Reading a minibinder interface, side chain by side chain

A tyrosine lies among leucines and charged side chains on the helical face of our target, the conserved domain protein from Methylococcus capsulatus. Its ring offers a nonpolar surface in largely polar surroundings.

Target sequence: MTDTTPRWHYRFDNYRRAFSLLREAMEQERPLTQLEKEGVIQRFEYTMELAWKTLKDYLESENVVFDQITPRAVIRRAFEAGVIRQGEAWQNALDARNRMSHTYNFETFERVIDDIRSSYLAAFDELYEFLLAKRAEGS

Starting minibinder, 91 residues: DDLLYKYVIKPVLNLIDDLFEDFEYEKPGKKARKKFKKKVKKKAKKALKKIKAAKGEPTKEDYLILRRELNREFISEVFDEIVEIIEEADQ

Co-folded model of the target and the binder:
């Protein structure tokens, strides 16, 4: 291991915090207000951003070379490399993030929030556990 | 434009401030925050011009969608800035 901390470690620390904030927002049992729904969607959006950027930096540290640097290409390469295994969940999450950029519709926000609970949190947790193990190996 | 500020610029700046507060708590990036304030205003005004040219007077929904588009763009740029700040301070 080098004396310098790899960039993906700093990215992963940001991802950990973003995922923790998103999970915390999802723990309450009472119905979310509209403001709280916007907050959850915003936390989902930056968790997705940090996920794909962490994956990009991690894969580059493993000598992967990207033809195109896009979230979808990075996620695809992560699946091919076995870093993530829930490919459909990640594709659906990316589609949801892309749709959210072009709408302001609370019915749509509610459906995405349901999918975060039922599918995306598990995918984020799997990535978290994988990268946590990889960081411990490089210590 | 009051509507541009209310529905777009202010909320995007609030997001940027929240990201710096939540993810760079040891040493706030005051220069970075000022830089992004200028960029948000410039990009919001440019994007509004494009909307007006394409469809005329914007609806409230047009402003809110623009906010969400800028949020996505600035989330990307801000986290790149945050990781650089943390990396430089640590190394």
């Amino acid at each position: 291991m080098t004396d310098t901390t790899p960039r993906w470690h700093y990215r992963f620390d940001n991802y950990r915090r973003a995922f923790s904030l998103l999970r915390e927002a999802m723990e309450q049992e009472r119905p979310l207000t509209q403001l709280e729904k916007e907050g959850v969607i915003q936390r989902f959006e930056y968790t997705m951003e940090l996920a794909w950027k962490t994956l990009k930096d991690y894969l580059e540290s493993e000598n992967v070379v990207f033809d195109q640097i896009t979230p979808r290409a990075v996620i695809r390469r992560a699946f091919e490399a076995g870093v993530i295994r829930q490919g459909e969940a990640w594709q659906n999450a990316l589609d949801a993030r892309n749709r959210m950029s072009h709408t302001y519709n609370f019915e749509t926000f509610e459906r995405v929030i349901d999918d975060i609970r039922s599918s995306y949190l598990a995918a984020f947790d799997e990535l978290y556990e994988f990268l946590l193990a990889k960081r411990a190996e490089g210590s | 434009d009051d509507l541009l500020y209310k529905y777009v610029i202010k909320p995007v700046l609030n997001l940027i401030d929240d990201l710096f507060e939540d993810f760079e708590y040891e040493k706030p990036g005051k220069k970075a925050r000022k830089k992004f304030k200028k960029k948000v205003k410039k990009k919001a005004k440019k994007a509004l011009k494009k909307i007006k040219a394409a469809k005329g007077e914007p609806t409230k929904e047009d402003y809110l969608i623009l906010r969400r588009e800028l949020n996505r763009e600035f989330i990307s740029e801000v986290f790149d800035e945050i990781v650089e700040i943390i990396e430089e301070a640590d190394q």

That tyrosine is target Tyr46, and the binder approaches it with helices 1 and 3. All structures and binding effects here are a model's predictions, presumably reasonable but never measured. Each design is compared with the template, the best design so far. Residues belong to the binder unless marked as the target's.

Problem. What follows from Asp22→Ile + Phe79→Val + Asp90→Ser? Asp22 makes a backbone hydrogen bond with target Arg17, Phe79 rests against target Tyr46 and Leu50, and Asp90 hydrogen-bonds to target Tyr10.

Solution. Predicted binding is improved, and this becomes the template. Ile22 meets target Leu21, Ser90 keeps the hydrogen bond, and Val79 retains target Leu50, which Phe23 now also reaches. Better nonpolar matching may help, though no replacement can be credited alone.

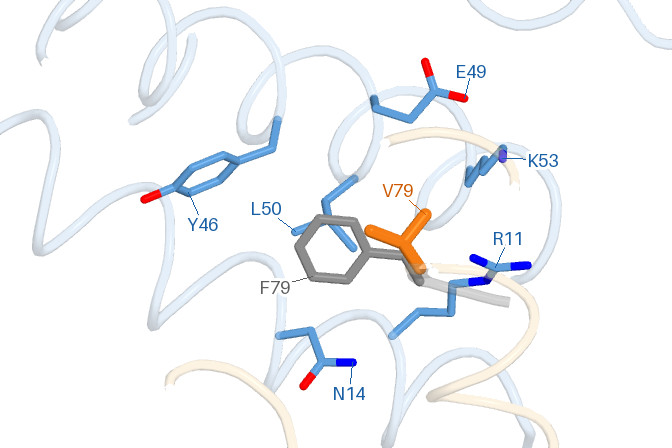
Phe79→Val near target Tyr46 and Leu50, with the old side chain gray, the new one orange and target residues blue. The close-ups each come from a single predicted structure, whose polar contacts are dashed; the text goes by what most predictions agree on, which may be fewer bonds.

Problem. In helix 3, Arg72 hydrogen-bonds to target Asn98 and Ser101, close to the like charge of target Arg97. Ser76 bonds to target Glu49 and Lys53, and Glu87 pairs with target Arg7 beside Tyr10. How does Arg72→Gln + Ser76→Tyr + Glu87→Asp fare?

Solution. Predicted affinity decreases sharply. Asp87 keeps the salt bridge, but Gln72 loses target Asn98, and Tyr76 lies against target Glu49 and Arg97 without serine's bonds. Those lost bonds plausibly outweigh any relief from charge repulsion.

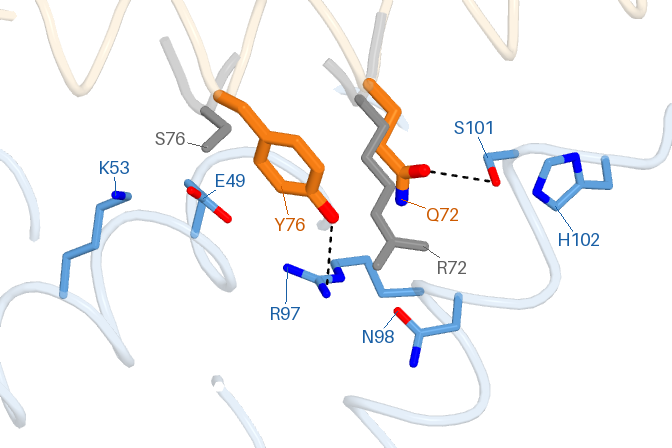
Arg72→Gln + Ser76→Tyr with target Glu49, Lys53, Arg97 and Asn98.

Problem. Phe23 touches target Asn14, Arg17, Ala18, Tyr46 and Leu50; Ile75 touches target Tyr46 and Glu49; Ser90 bonds to target Tyr10. What about Phe23→Ile + Ile75→Tyr + Ser90→Asp?

Solution. The calculation strongly disfavors it. Tyr75 gains a hydrogen bond to target Glu45 and Asp90 keeps its own, but Ile23 only grazes target Asn14. Vacating the ring's broad footprint is a likely cost.

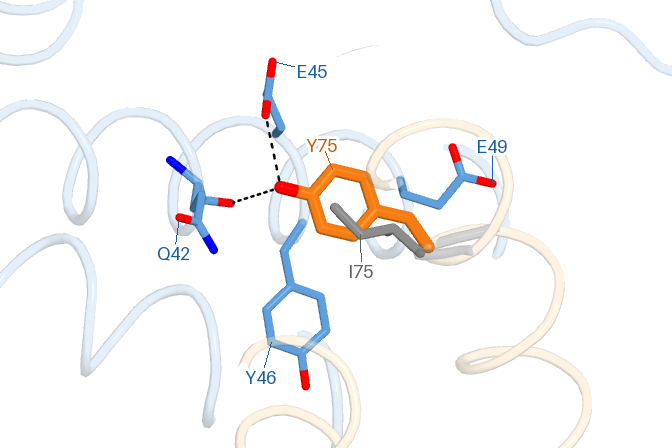
Ile75→Tyr with target Glu45, Tyr46 and Glu49.

Problem. Ile22 sits against target Leu21, Ser76 bonds to target Glu49 and Lys53, and Glu87 pairs with target Arg7. What does Ile22→Val + Ser76→Gln + Glu87→Asp do?

Solution. We expect a much weaker binder. Val22 still reaches target Leu21, but Asp87 has no lasting contact, and Gln76 keeps only the backbone bond to target Lys53 while resting against Glu49. Serine's short hydroxyl may fit this charged pair better than a longer amide.

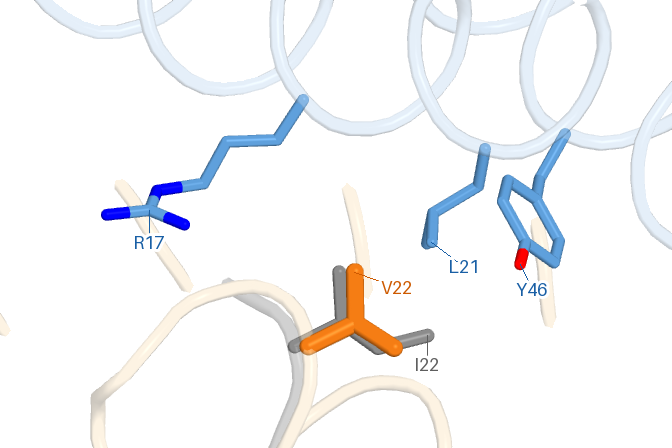
Ile22→Val with target Arg17, Leu21 and Tyr46.

Problem. Ile65 touches target His102 and Thr103, Glu69 bonds to target Ser101 and His102, and Asp80 forms salt bridges with target Arg11 and Lys53. What is the effect of Ile65→Val + Glu69→Asp + Asp80→Gly?

Solution. Predicted binding is reduced. Val65 and Asp69 stay engaged with the target's His102 region, whereas Gly80 loses both salt bridges. Glycine also tends to destabilize helices, making it the leading suspect.

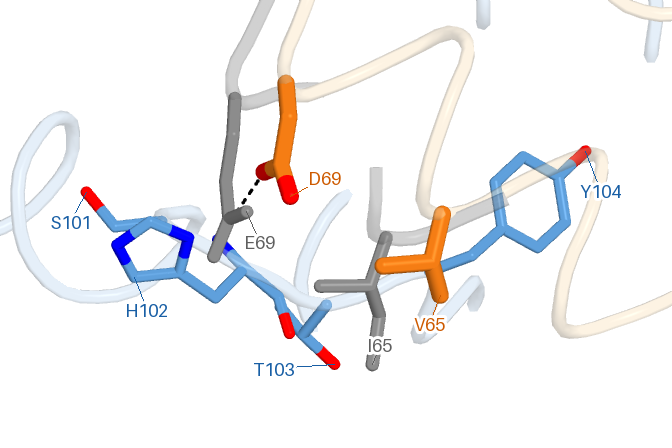
Ile65→Val + Glu69→Asp with target His102, Thr103 and Tyr104.

Problem. Arg68 pairs with target Glu45, bonds to the backbone of target Met100 and touches target Tyr104. Phe23 spans its patch beside target Tyr46, and Glu87 pairs with target Arg7. What happens with Phe23→Ile + Arg68→Ile + Glu87→Ile?

Solution. The calculation disfavors this design. Ile23 retains only target Asn14. Ile68 touches target Ser101 and Tyr104, and Ile87 touches target Arg7 and Tyr10, but neither can make polar bonds. The cost could lie with any of the three.

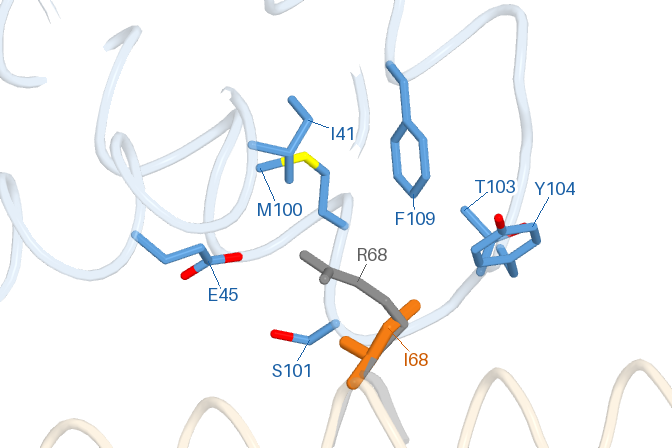
Arg68→Ile with target Glu45, Met100, Ser101 and Tyr104.

Problem. Consider Arg68→Val + Val79→Phe + Ile86→Val. Arg68 holds target Glu45 and Met100, Val79 touches target Leu50, and Ile86 touches target Tyr10. Which way does the prediction move?

Solution. Predicted affinity decreases. Phe79 adds target Asn14 and Tyr46, and Val86 keeps its partner. Val68 loses the polar bonds, Arg72 picks up target Glu45, and Glu69 lets go of target His102. The larger ring's extra contacts apparently do not offset the other changes.

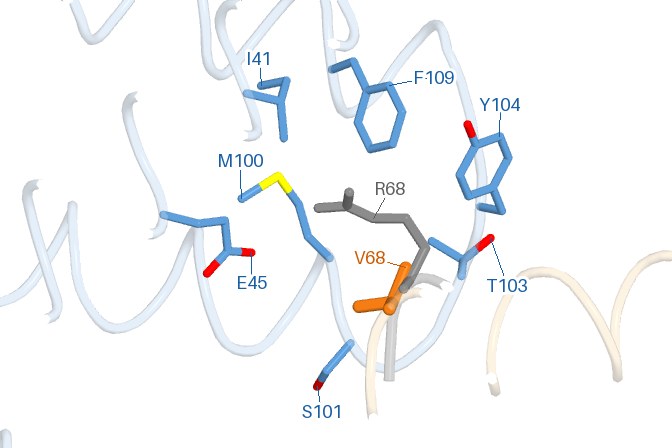
Arg68→Val with target Glu45, Ser101 and Tyr104.

Problem. Arg68 bridges target Glu45 and Met100, while Glu69 bonds to target Ser101 and His102. What should Arg68→Ala + Glu69→Asp give?

Solution. Predicted binding is essentially unchanged, and the template stays. Ala68 only brushes target Thr103, Arg72 takes over target Glu45, and Asp69 bonds to both the backbone and side chain of target His102. Together these may compensate, so Arg68 is not indispensable.

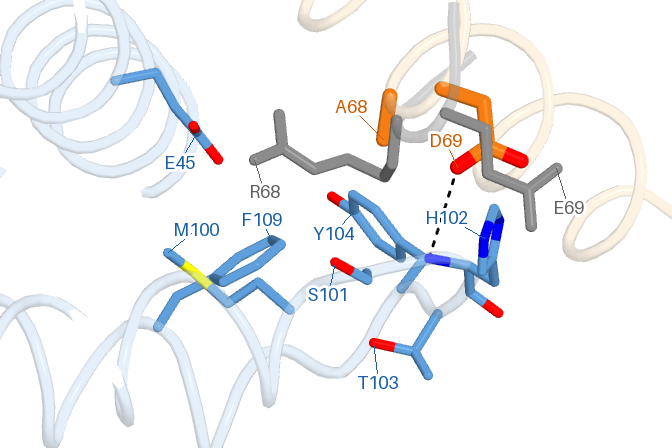
Arg68→Ala + Glu69→Asp with target Glu45, Met100 and His102.

Problem. Neither Ile16 nor Glu24, both in helix 1, has a lasting target contact. What comes of Ile16→Val + Glu24→Val?

Solution. Predicted affinity increases, and both replacements enter the template. Neither valine makes a lasting contact either, so the interface does not explain the gain. An effect on the binder's own fold is conceivable.

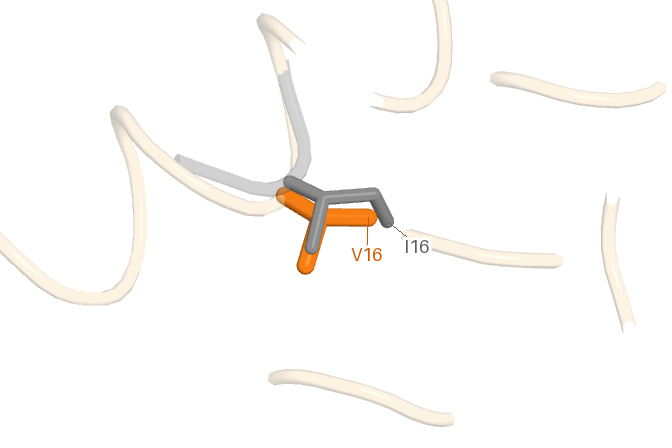
Ile16→Val, with no target residue close enough to be drawn.

Problem. Arg72 bonds to target Asn98 and Ser101, Ser76 to target Glu49 and Lys53, and Glu87 to target Arg7. How does Arg72→Ala + Ser76→Pro + Glu87→Asp compare?

Solution. A weaker binder is expected. Asp87 keeps its salt bridge, but Ala72 merely touches target Ser101, and Pro76 loses the hydroxyl's bonds and may strain the helix. Every replacement of Ser76 has accompanied Glu87→Asp, so their costs cannot be separated.

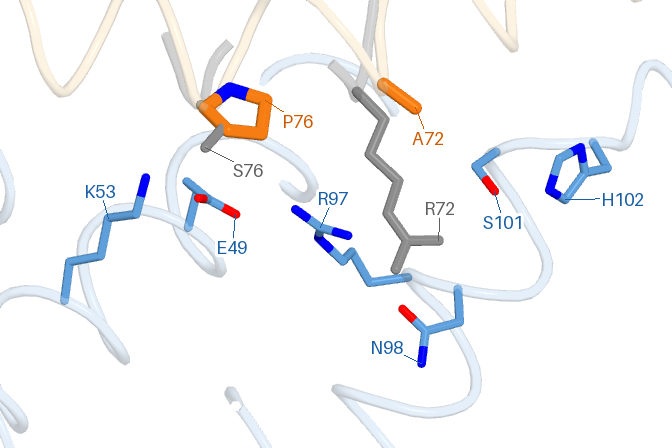
Arg72→Ala + Ser76→Pro with target Glu49, Lys53, Asn98 and Ser101.

Problem. In helix 1, Leu15 touches target Gln42 and Ile22 touches target Leu21. What results from Leu15→Tyr + Ile22→Trp?

Solution. Predicted binding is greatly reduced. Both rings keep the old partners, while Tyr15 adds target Tyr46 and Trp22 adds target Arg17. These contacts do not account for the drop, although the bulk may be hard to accommodate.

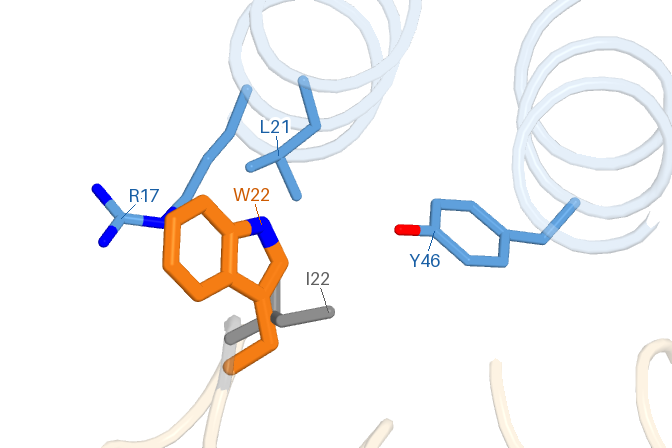
Ile22→Trp with target Arg17, Leu21 and Tyr46.

Problem. Ile86 and Glu87 both lie against target Tyr10, and Glu87 also pairs with target Arg7. What does Ile86→Gln + Glu87→Ile do?

Solution. Predicted affinity holds about level, so we keep the template. Gln86 hydrogen-bonds to target Asn14, Ile87 stays against target Tyr10, and Glu84 now pairs with target Arg7. A neighboring acid can apparently stand in.

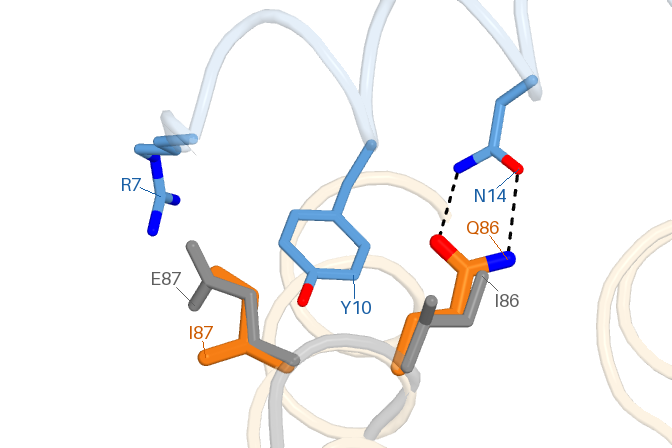
Ile86→Gln + Glu87→Ile with target Arg7, Tyr10 and Asn14.

Problem. Ile22 contacts target Leu21, and Arg68 bonds to target Glu45 and Met100. What about Ile22→Glu + Arg68→Tyr?

Solution. This design is disfavored by the calculation. Glu22 puts a charge beside nonpolar target Leu21, a plausible mismatch. Tyr68 hydrogen-bonds to target Glu45 and Arg72 pairs with it, but bonds to target Asn98 and His102 disappear.

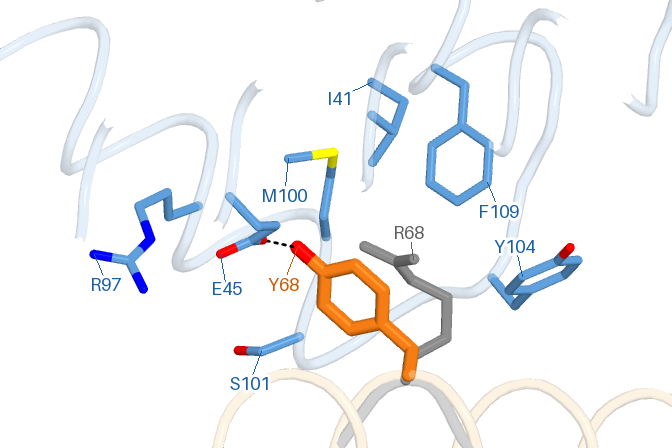
Arg68→Tyr with target Glu45, Met100 and Ser101.

Problem. Arg67 and Arg68 form salt bridges with target Glu38 and Glu45, respectively. How does Arg67→Phe + Arg68→Gln fare?

Solution. Predicted affinity falls. Phe67 meets target Tyr104, and Gln68 keeps the bond to the backbone of target Met100. Arg72 again moves to target Glu45, so that shift alone is no rescue. Bonds to target Asn98 and His102 are lost, perhaps reflecting a poorer fit around them.

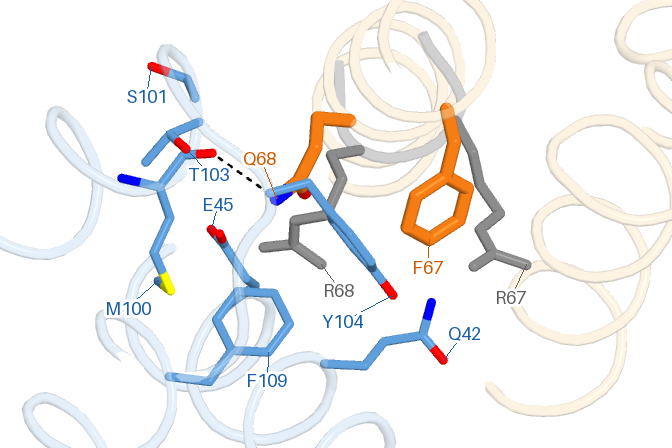
Arg67→Phe + Arg68→Gln with target Glu45, Met100 and Tyr104.

Problem. Arg67 pairs with target Glu38, Glu69 bonds to target His102, and Glu87 pairs with target Arg7. What follows from Arg67→His + Glu69→Gln + Glu87→Gln?

Solution. Predicted binding is about the same, leaving the template in place. His67 has no lasting contact, Gln69 only skims target Ser101 and His102, and Gln87 hydrogen-bonds to target Arg7 while touching Tyr10. The original charges seem dispensable, perhaps because water competes for their partners.

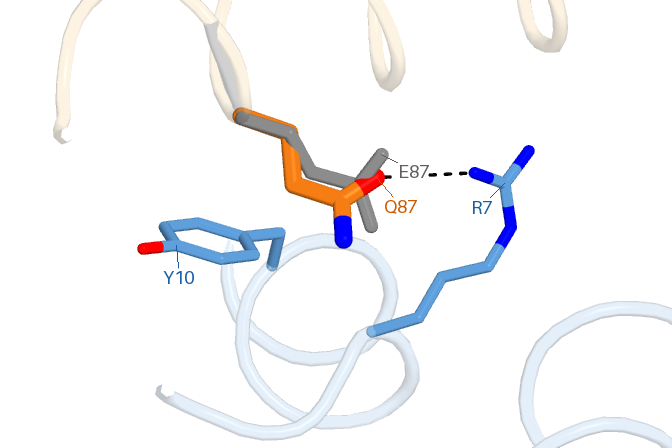
Glu87→Gln with target Arg7 and Tyr10.

Problem. Leu19 rests against target Tyr46, Val83 against target Arg7, Tyr10 and Arg11, and Glu87 against target Arg7 and Tyr10. What does Leu19→Lys + Val83→Met + Glu87→Asn give?

Solution. The design is expected to be a far weaker binder. Lys19 and Met83 keep their partners, but Asn87 loses its contacts and Ser90 leaves target Tyr10. A charge against the ring of target Tyr46, or a looser hold on Tyr10, could be responsible.

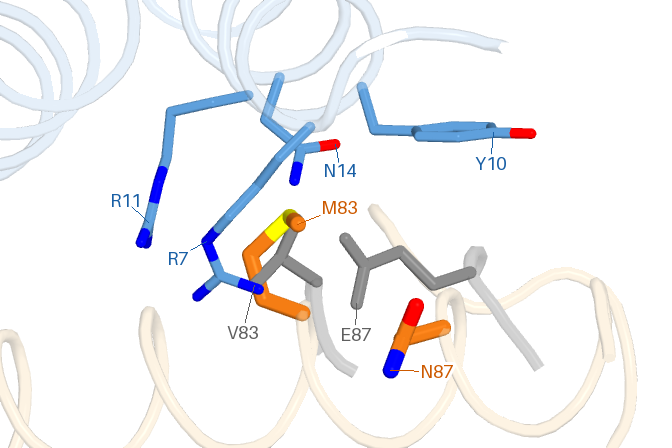
Val83→Met + Glu87→Asn with target Arg7, Tyr10 and Arg11.

Problem. Phe23 spans target Asn14, Arg17, Ala18, Tyr46 and Leu50, while Glu87 contacts target Arg7 and Tyr10. What happens with Phe23→Leu + Glu87→Phe?

Solution. Predicted binding is roughly unchanged, and the template stands. Leu23 retains target Asn14 and Leu50 and makes a backbone bond with target Arg17. Phe87 keeps both partners, and Glu84 supplies the salt bridge. Leucine reaches target Leu50 where isoleucine did not, suggesting that shape matters more than aromaticity.

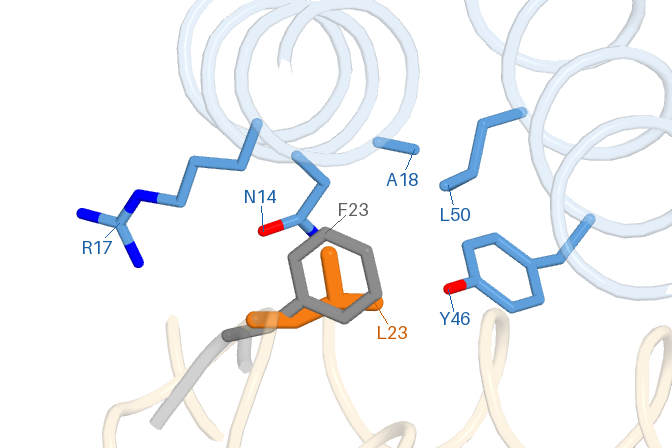
Phe23→Leu with target Asn14, Arg17, Tyr46 and Leu50.

The best design overall carries Ile16→Val + Asp22→Ile + Glu24→Val + Phe79→Val + Asp90→Ser. Its predicted binding is much better than the start's, and its interface is modelled with confidence.

Final sequence: DDLLYKYVIKPVLNLVDDLFEIFVYEKPGKKARKKFKKKVKKKAKKALKKIKAAKGEPTKEDYLILRRELNREFISEVVDEIVEIIEEASQ

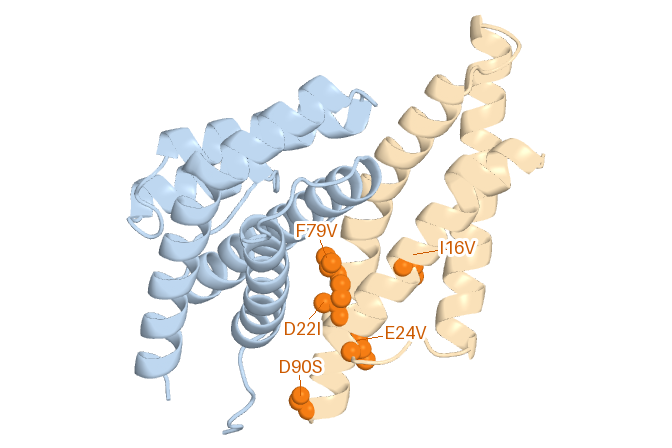
The final complex, target pale blue and binder pale orange, with side chains that differ from the start as orange spheres.

What does this target want? Since replacements came in groups, the answers are inferences. The predictions favor nonpolar side chains around target Leu21, Tyr46 and Leu50: Leu19, Ile22, Phe or Leu at 23, Ile75 and Val79. Beside them they favor a polar set, with Arg72 at target Asn98 and Ser101, small Ser76 at target Glu49 and Lys53, and Asp80 at target Arg11 and Lys53. Arg68 suits target Glu45, and only alanine, alongside Asp69, replaces it without predicted loss.

Near target Tyr10, the predictions favor Val83 and a side chain at 87 large enough to touch the ring, charged or not. Positions 67, 69 and 86 allow some freedom. The calculation disfavors designs with large rings at 15, 22 or 75, charge at 19 or 22, isoleucine at 23, glycine at 80, Asp or Asn at 87, or any of the replacements tried for Ser76.